User: A lone proline sits where a loop runs into a helix at this site on a Bacteroidota protein containing a co-chaperone DjlA N-terminal domain. What does a binder need here?

Target: MGLFNFGGAKPEIKDEKEAFLAIIYSAIAADGVVEPEEMNALVVTLANRRVFRGLDINDTFKRINKIHKESGSVLGIIEAAAPKVTDGYKETVFATAVDFLLSDGNVAGAEEKMLYDLKAALNISDSVAKNIVDVIVIKNK

Starting binder: DENLKNILGLKSMFLFFIYLRVKREGKPQKITINVRGRDFTMIAYPDDDTDKAIEKFIKRVEKAFQ

The predicted pose of the binder on its target:
């Protein structure tokens, strides 16, 4: 929050655009396995997303990384980002994280925890979360 | 343009995560990225300064489209 301001720019999530990038960052951090081919495919789909219009992605990523270092956890990023996600966008954010983590068919310990923490922080019900996961599993067959 | 800036910003973020793995595992990795149909290659070494190496590589890619 504002408790870490020492007279310079503090690392914070400023709005929904930054929160979306922070959740993508968190999913990548939880996955721990990033291959160049996966990176190339994902960047093509993300670069044109409406949410990124007008966002300085490199600046924002660096601030998210600083939040990660200072908190020491993916949960810390999620907790900083979730308050900036509007009710109308929270399912989109969750679905994007699920889609990324399920893209290679494997979800394990840290990835499962990240999705659980994200669901809770976004106040997404278990039934809605289940529906989102089910649809993504179906489309990824 | 702004699309290129977004592409390079997102790729910088992903390269950071690849560097985390390279440093954790201690094994160099050859990385090829595709930008607007052109391939660019670097080798990520465990000893690299991550930020400087990524910045240098991204600037080389940017120059190719000027």
């Amino acid at each position: 929050m504002g408790l870490f301001n020492f007279g310079g720019a503090k690392p914070e999530i400023k709005d929904e655009k930054e929160a979306f990038l922070a959740i993508i960052y968190s999913a990548i951090a939880a996955d721990g396995v990033v291959e160049p081919e996966e990176m190339n495919a994902l960047v093509v789909t993300l670069a044109n997303r409406r949410v990124f219009r007008g966002l300085d992605i490199n600046d924002t990523f660096k601030r998210i990384n600083k939040i990660h270092k200072e908190s020491g956890s993916v949960l810390g990023i999620i907790e900083a980002a979730a308050p900036k996600v509007t009710d109308g966008y929270k399912e989109t954010v969750f679905a994007t994280a699920v889609d990324f983590l399920l893209s290679d068919g494997n979800v394990a310990g840290a990835e499962e925890k990240m999705l659980y923490d994200l669901k809770a922080a976004l106040n997404i019900s278990d039934s809605v979360a289940k529906n989102i996961v089910d649809v993504i599993v179906i489309k990824n067959k | 343009d702004e699309n290129l800036k977004n592409i390079l910003g997102l790729k910088s973020m992903f390269l950071f995560f690849i560097y985390l793995r390279v440093k954790r595992e201690g094994k160099p990795q050859k990385i090829t990225i595709n930008v607007r149909g052109r391939d660019f290659t670097m080798i990520a070494y465990p000893d690299d300064d991550t930020d400087k190496a990524i910045e240098k590589f991204i600037k080389r890619v940017e120059k190719a489209f000027q």

Advisor: Every structure and binding effect here is a computed estimate, presumably reasonable but never measured. The binder lays its first helix across the target's largely hydrophobic surface, including Tyr25, Ile28, Met39, Val43 and Phe61. A binder strand reaches the proline, target Pro36. Each step alters the binder and is compared with the best design so far.

User: What do p.Asn6Asp, p.Lys11Tyr, p.Ser12Arg and p.Ile33Leu do?

Advisor: They are predicted to boost binding, and all carry forward. On the helix, Tyr11 keeps lysine's hydrogen bond to target Asn40 and contact with Val43 while adding Met39, plausibly because its ring covers more surface. Arg12 settles against target Asn58 and strand residue Leu33 against Met39, although Asp6 loses a hydrogen bond to target Ala47's backbone. No single change can take the credit.

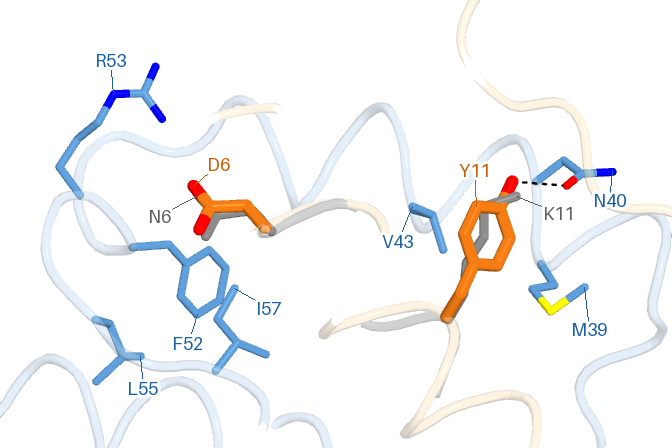
Changes p.Asn6Asp and p.Lys11Tyr near target Met39, Asn40, Val43 and Ile57, with old side chains gray, new ones orange and target residues blue. Throughout, dashed lines are the polar contacts of just the one model drawn; the discussion ignores those that don't recur across predictions.

User: How about p.Phe16Lys, p.Phe17His and p.Asn34Gln?

Advisor: Binding is predicted to diminish sharply, with no reliable placement of the binder. Phe16 had covered target Phe61 and Asn65, and Phe17 target Tyr25, Ile28 and Ala29. Polar replacements probably suit these largely greasy patches poorly.

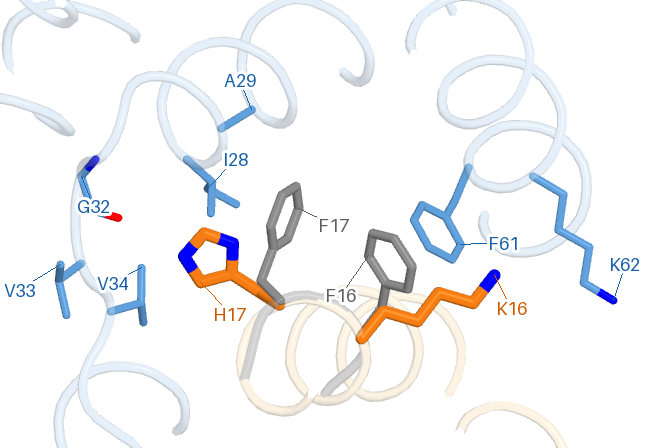
Changes p.Phe17His and p.Phe16Lys, laid onto the earlier pose, near target Ile28, Ala29 and Phe61.

User: And p.Arg12Ser, p.Phe17Met and p.Asn34Thr?

Advisor: These are predicted to diminish binding greatly. Ser12 hardly reaches target Asn58, and Met17 keeps Tyr25 and Ile28 but misses Ala29, suggesting thinner coverage. Thr34 preserves the strand's backbone hydrogen bond to target Asn40.

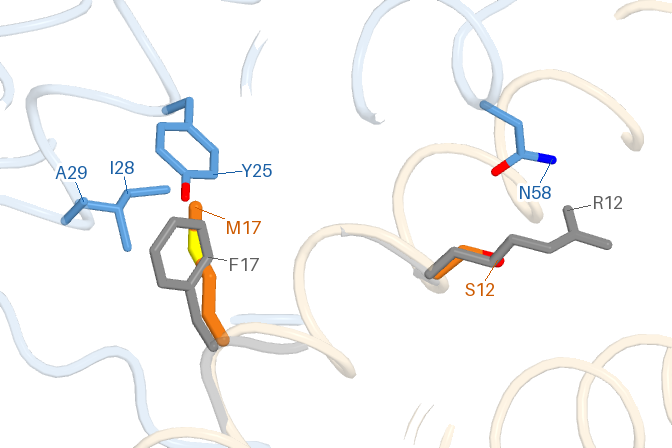
Changes p.Phe17Met and p.Arg12Ser beside target Tyr25, Ile28, Ala29 and Asn58.

User: What follows from p.Leu10Phe, p.Tyr11Phe, p.Met13Phe and p.Gln29Glu?

Advisor: The set is predicted to diminish binding. The rings at 10 and 13 reach more hydrophobic target surface, but Phe11 lacks the hydroxyl that bonded to target Asn40. Binder Arg21 loses its salt bridge to target Glu35, and the strand's hold on Pro36 loosens. These losses may outweigh the extra burial.

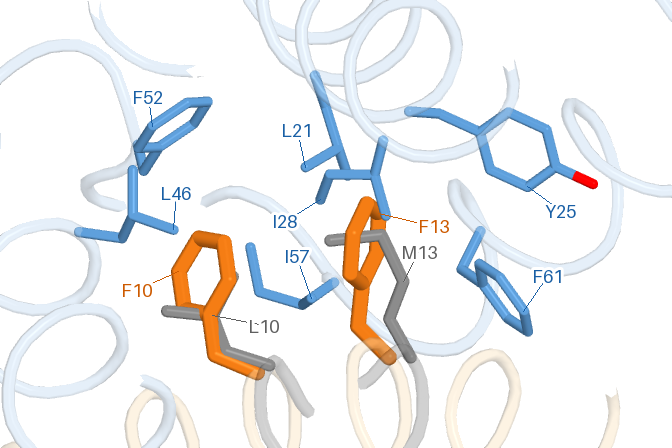
Changes p.Leu10Phe and p.Met13Phe among target Leu21, Tyr25, Phe52 and Phe61.

User: Next, p.Leu10Arg, p.Phe16Asp and p.Asn34Arg?

Advisor: They are predicted to diminish binding severely, leaving the binder's position uncertain. Leu10 had nestled among target Val43, Leu46, Ala47 and Ile57. Burying a charge there, or against target Phe61, is probably costly.

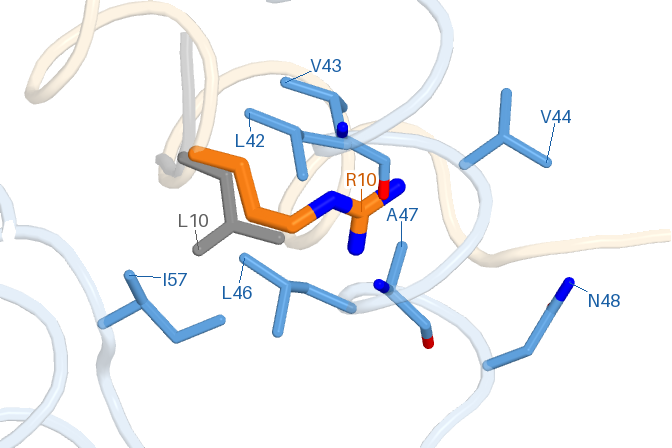
Change p.Leu10Arg, laid onto the earlier pose, near target Val43, Leu46 and Ile57.

User: What about p.Arg12Tyr, p.Met13Ile and p.Ile18Met?

Advisor: This step is predicted to diminish binding. Tyr12 gains target Phe61, but Ile13 loses Tyr25, perhaps because it is shorter than methionine. Met18 trades target Met39 for Val34, and the strand slips off Pro36.

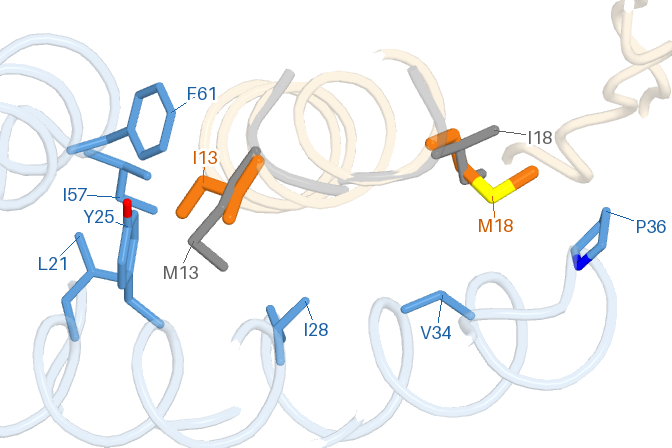
Changes p.Met13Ile and p.Ile18Met near target Tyr25, Val34, Pro36 and Phe61.

User: Consider p.Tyr11Asn, p.Phe14Val and p.Ile18Leu.

Advisor: Predicted binding diminishes steeply. The binder shifts, with these positions now near target Tyr89, Phe20 and Asp99. Phe14 had been surrounded by target residues including Ile28, Met39, Leu42 and Val43, so shrinking both it and Tyr11 likely removes an anchor.

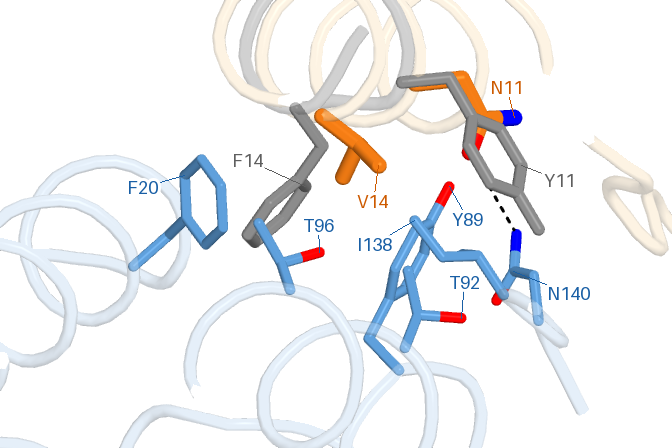
Changes p.Phe14Val and p.Tyr11Asn, with the old binder laid onto the new pose, near target Phe20 and Tyr89.

User: And p.Phe14Tyr, p.Phe17Met and p.Ile31Gln?

Advisor: Together they are predicted to diminish binding greatly, and no dependable pose emerges. They alter two hydrophobic helix contacts and put a polar group where Ile31 met target Pro36. Their effects cannot be separated.

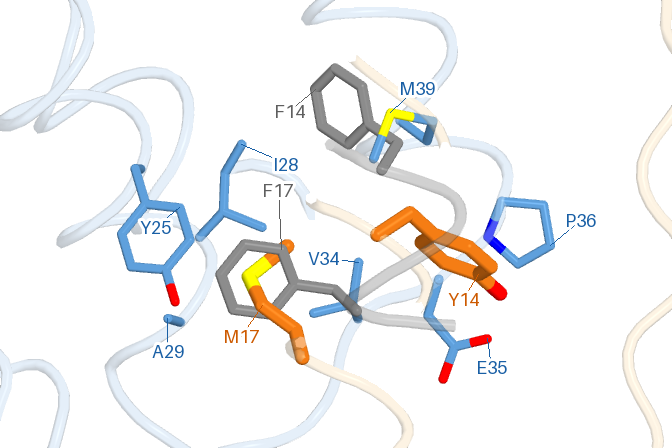
Changes p.Phe14Tyr and p.Phe17Met near target Tyr25, Ile28, Val34 and Met39.

User: How do p.Leu8Ile, p.Arg24Glu and p.Ile31Val fare?

Advisor: They are predicted to boost binding and join the best design so far. Positions 8 and 24 make no lasting target contact, and Val31 only grazes target Pro36, so their own contacts don't explain the gain. Elsewhere, binder Asp6 forms a salt bridge with target Arg53, and Leu10 trades Ala47 for Phe52, which may help.

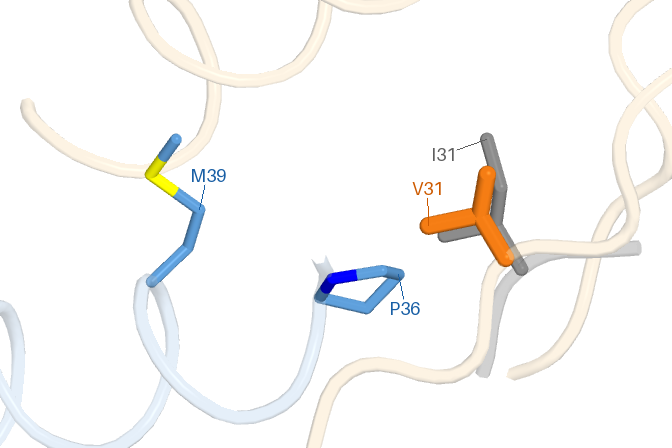
Change p.Ile31Val beside target Pro36 and Met39.

User: What of p.Leu20Arg, p.Lys52Glu and p.Ala64Glu?

Advisor: The trio is predicted to diminish binding. Arg20 just brushes target His68, and both glutamates sit on the binder's second helix without steady target contact. Binder Leu10 swaps target Phe52 back for Ala47, but the contacts offer no clear cause.

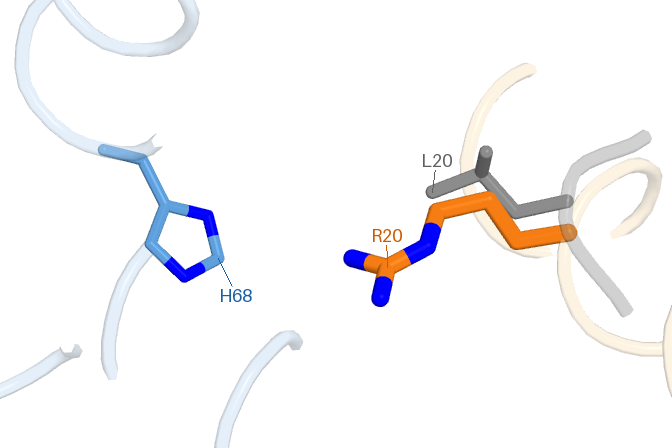
Change p.Leu20Arg near target His68.

User: Then p.Ile7Trp, p.Phe17Met, p.Arg21Met and p.Leu33Ile?

Advisor: These are predicted to diminish binding substantially. Uncharged Met21 gives up arginine's salt bridge to target Glu35 and hydrogen bond to Val34's backbone. Trp7 trades target Val43 for Val44, Met17 misses Ala29, and binder Asp6 parts from Arg53. Losing both charge pairs probably contributes.

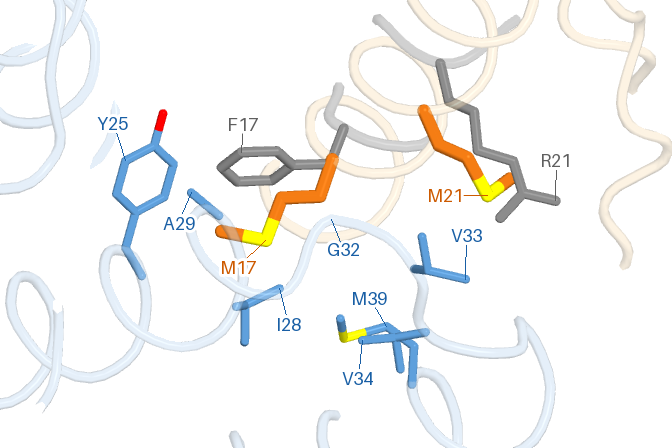
Changes p.Phe17Met and p.Arg21Met near target Tyr25, Ala29, Gly32 and Val34.

User: What happens with p.Asn3Glu, p.Phe14Tyr and p.Arg38Val?

Advisor: They are predicted to boost binding, and all are kept. Tyr14 leaves target Ile28, Leu42 and Val43 to lie against Val34, Pro36 and Met39, hydrogen bonding to Val34's backbone. The loop apparently offers its hydroxyl a partner. Glu3 remains peripheral and Val38 makes no steady contact, so tyrosine is a plausible but unproven cause. Its earlier poor showing came with different companion changes.

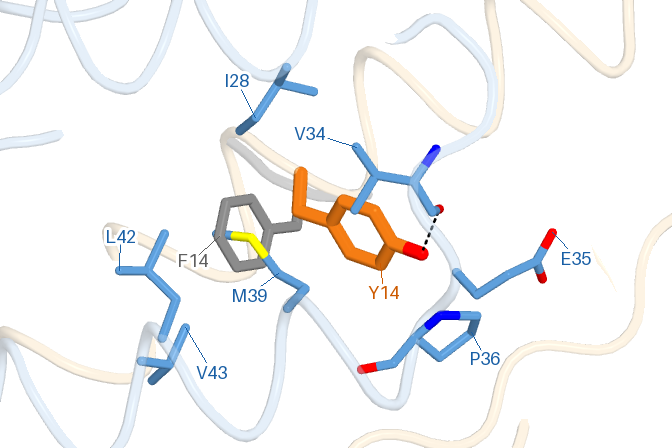
Change p.Phe14Tyr beside target Val34, Pro36 and Met39.

User: And p.Glu3Tyr, p.Met13Gln, p.Arg21Gln and p.Leu33Met?

Advisor: Binding is predicted to diminish drastically, and the binder finds no convincing placement. Gln13 probably suits target Leu21, Tyr25 and Phe61 less than nonpolar methionine does, while Gln21 cannot form a salt bridge with target Glu35.

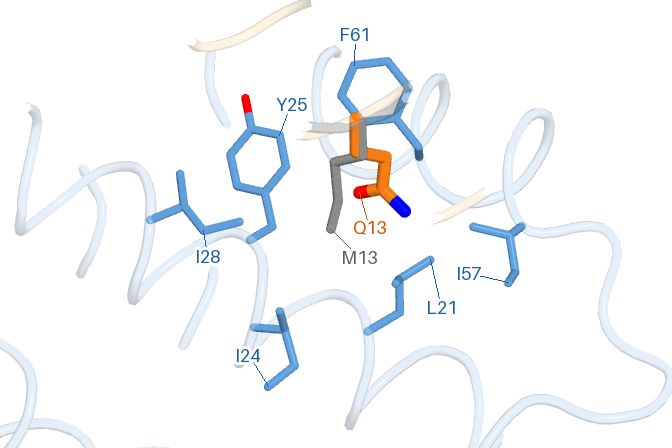
Change p.Met13Gln, laid onto the earlier pose, among target Leu21, Tyr25 and Phe61.

User: How about p.Glu2Gln, p.Gln29Lys and p.Leu33Asp?

Advisor: This combination is predicted to diminish binding heavily, with no trustworthy pose. Glu2 had rested against target Arg53, so neutralizing it may remove an attraction. Binder Gln29 and Leu33 only skimmed the region around target Pro36, leaving the size of the drop unexplained.

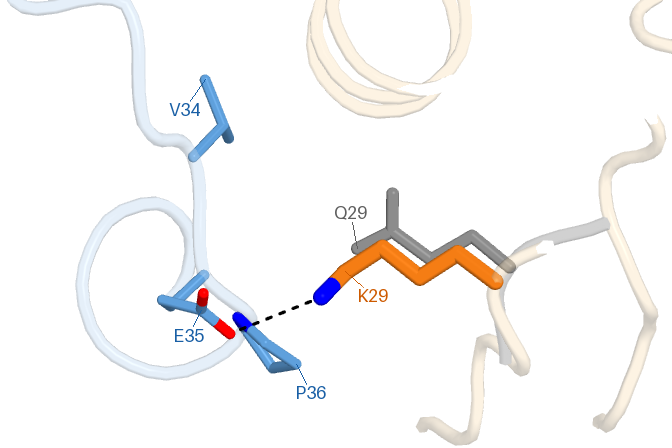
Change p.Gln29Lys near target Val34, Glu35 and Pro36.

User: What do p.Ile7Phe, p.Tyr14Phe and p.Phe17Met give?

Advisor: They are predicted to diminish binding. Phe7 adds target Val44, and Met17 this time keeps all of phenylalanine's partners. Phe14 retains only target Met39 and loses the bond to Val34, consistent with the hydroxyl mattering.

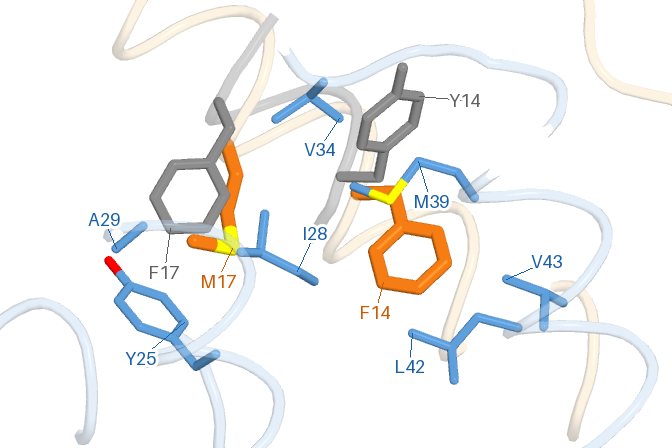
Changes p.Tyr14Phe and p.Phe17Met near target Tyr25, Ile28, Val34 and Met39.

User: And p.Asp6Asn, p.Met13Phe, p.Tyr14Phe and p.Phe16Tyr?

Advisor: Predicted binding diminishes greatly. Tyr16 gains a hydrogen bond to target Asn65, and Phe13 trades Leu21 for Ile24 and Ile28. However, Asn6 loses the salt bridge to target Arg53 and Phe14 the bond to Val34, which the new contacts seemingly cannot offset.

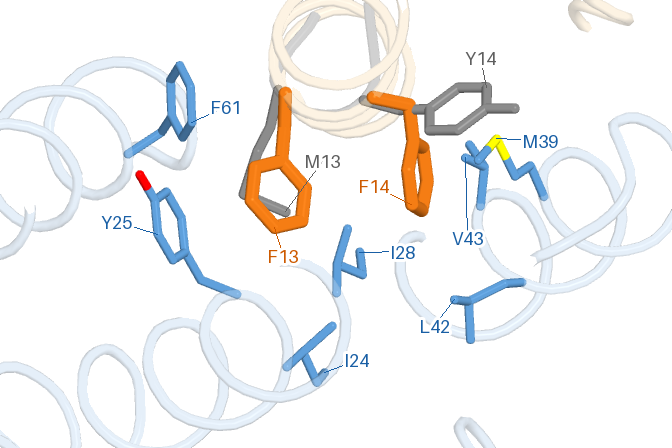
Changes p.Tyr14Phe and p.Met13Phe among target Ile24, Ile28, Met39 and Phe61.

User: What about p.Gly9Met, p.Leu10Ile and p.Val31Trp?

Advisor: They are predicted to diminish binding sharply, leaving the pose unresolved. Gly9 lay close to target Ile57 and Val31 against Pro36, so bulkier residues may crowd both spots. Isoleucine's branching near the backbone could also fit Leu10's pocket poorly.

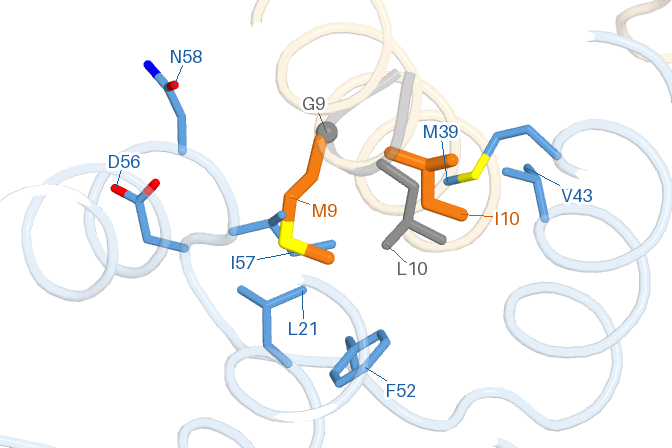
Changes p.Leu10Ile and p.Gly9Met, laid onto the earlier pose, near target Val43, Phe52 and Ile57.

User: Take p.Leu10Val, p.Met13Ile and p.Phe16Val.

Advisor: The step is predicted to diminish binding severely, without a credible pose. All three stay hydrophobic, but these shorter, beta-branched residues favor helices less and may fall short of target Leu46, Tyr25 and Phe61, respectively.

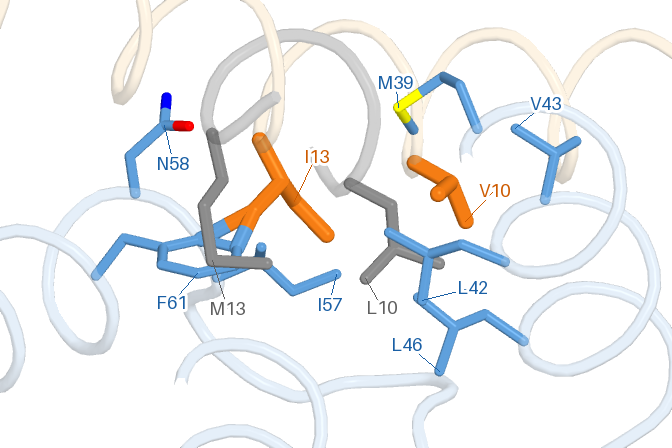
Changes p.Met13Ile and p.Leu10Val near target Val43, Leu46, Ile57 and Phe61.

User: And p.Leu10Phe, p.Arg12His and p.Leu33Phe?

Advisor: These are predicted to diminish binding greatly. Phe10 gains target Leu21 but loses Phe52, and His12 adds a hydrogen bond to Asn58. Phe33 scarcely meets target Asn40, and neighboring binder Asn34 loses its backbone bond to that residue. Bulky rings may disturb the fit, though the contacts only partly explain the drop.

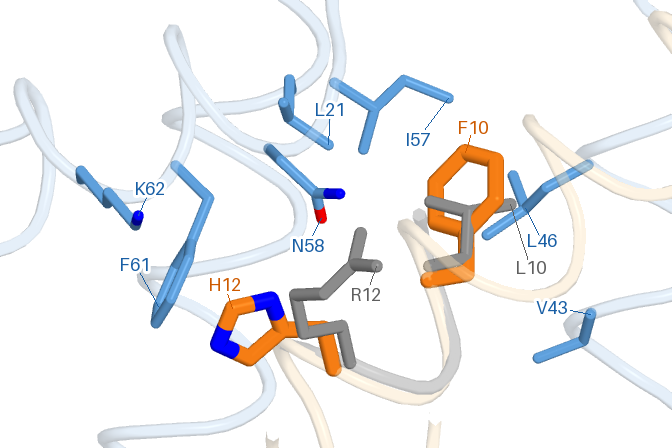
Changes p.Leu10Phe and p.Arg12His near target Leu21, Leu46, Ile57 and Asn58.

User: Which design is best overall, and what does this target want?

Advisor: The best arises at the step with p.Asn3Glu, p.Phe14Tyr and p.Arg38Val, and includes both earlier retained sets. It is predicted to bind far better than the start, with a confidently modelled interface.

Final binder: DEELKDIIGLYRMYLFFIYLRVKEEGKPQKVTLNVRGVDFTMIAYPDDDTDKAIEKFIKRVEKAFQ

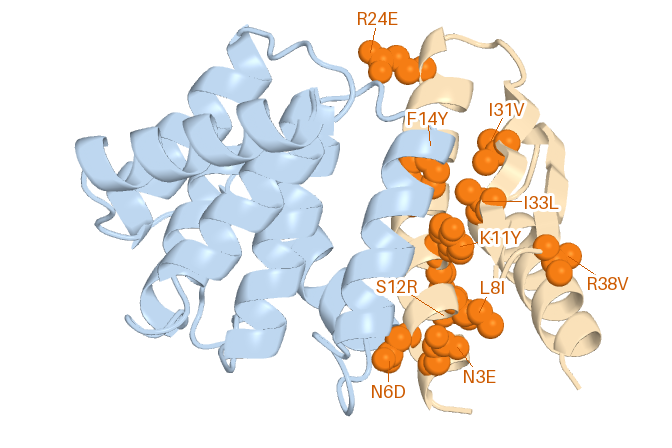
The final complex, with the target pale blue, the binder pale orange and side chains that differ from the start as orange spheres.

The predictions favor a hydrophobic helix face: Leu10 among target Val43, Leu46, Phe52 and Ile57; flexible Met13 against target Leu21, Tyr25 and Phe61; and aromatic Phe16 and Phe17 over target Phe61 and Tyr25, respectively. Tyrosines at 11 and 14 combine packing with hydrogen bonds to target Asn40 and the Val34 backbone. At the edges, binder Asp6 pairs with target Arg53 and binder Arg21 with target Glu35, while a modest hydrophobic residue at 31 meets target Pro36.

Because changes came in groups, individual preferences remain inferences. The predictions argue against polar or shortened side chains at 10, 13, 16 and 17, against breaking the salt bridges, and against adding bulk merely to touch more of the target.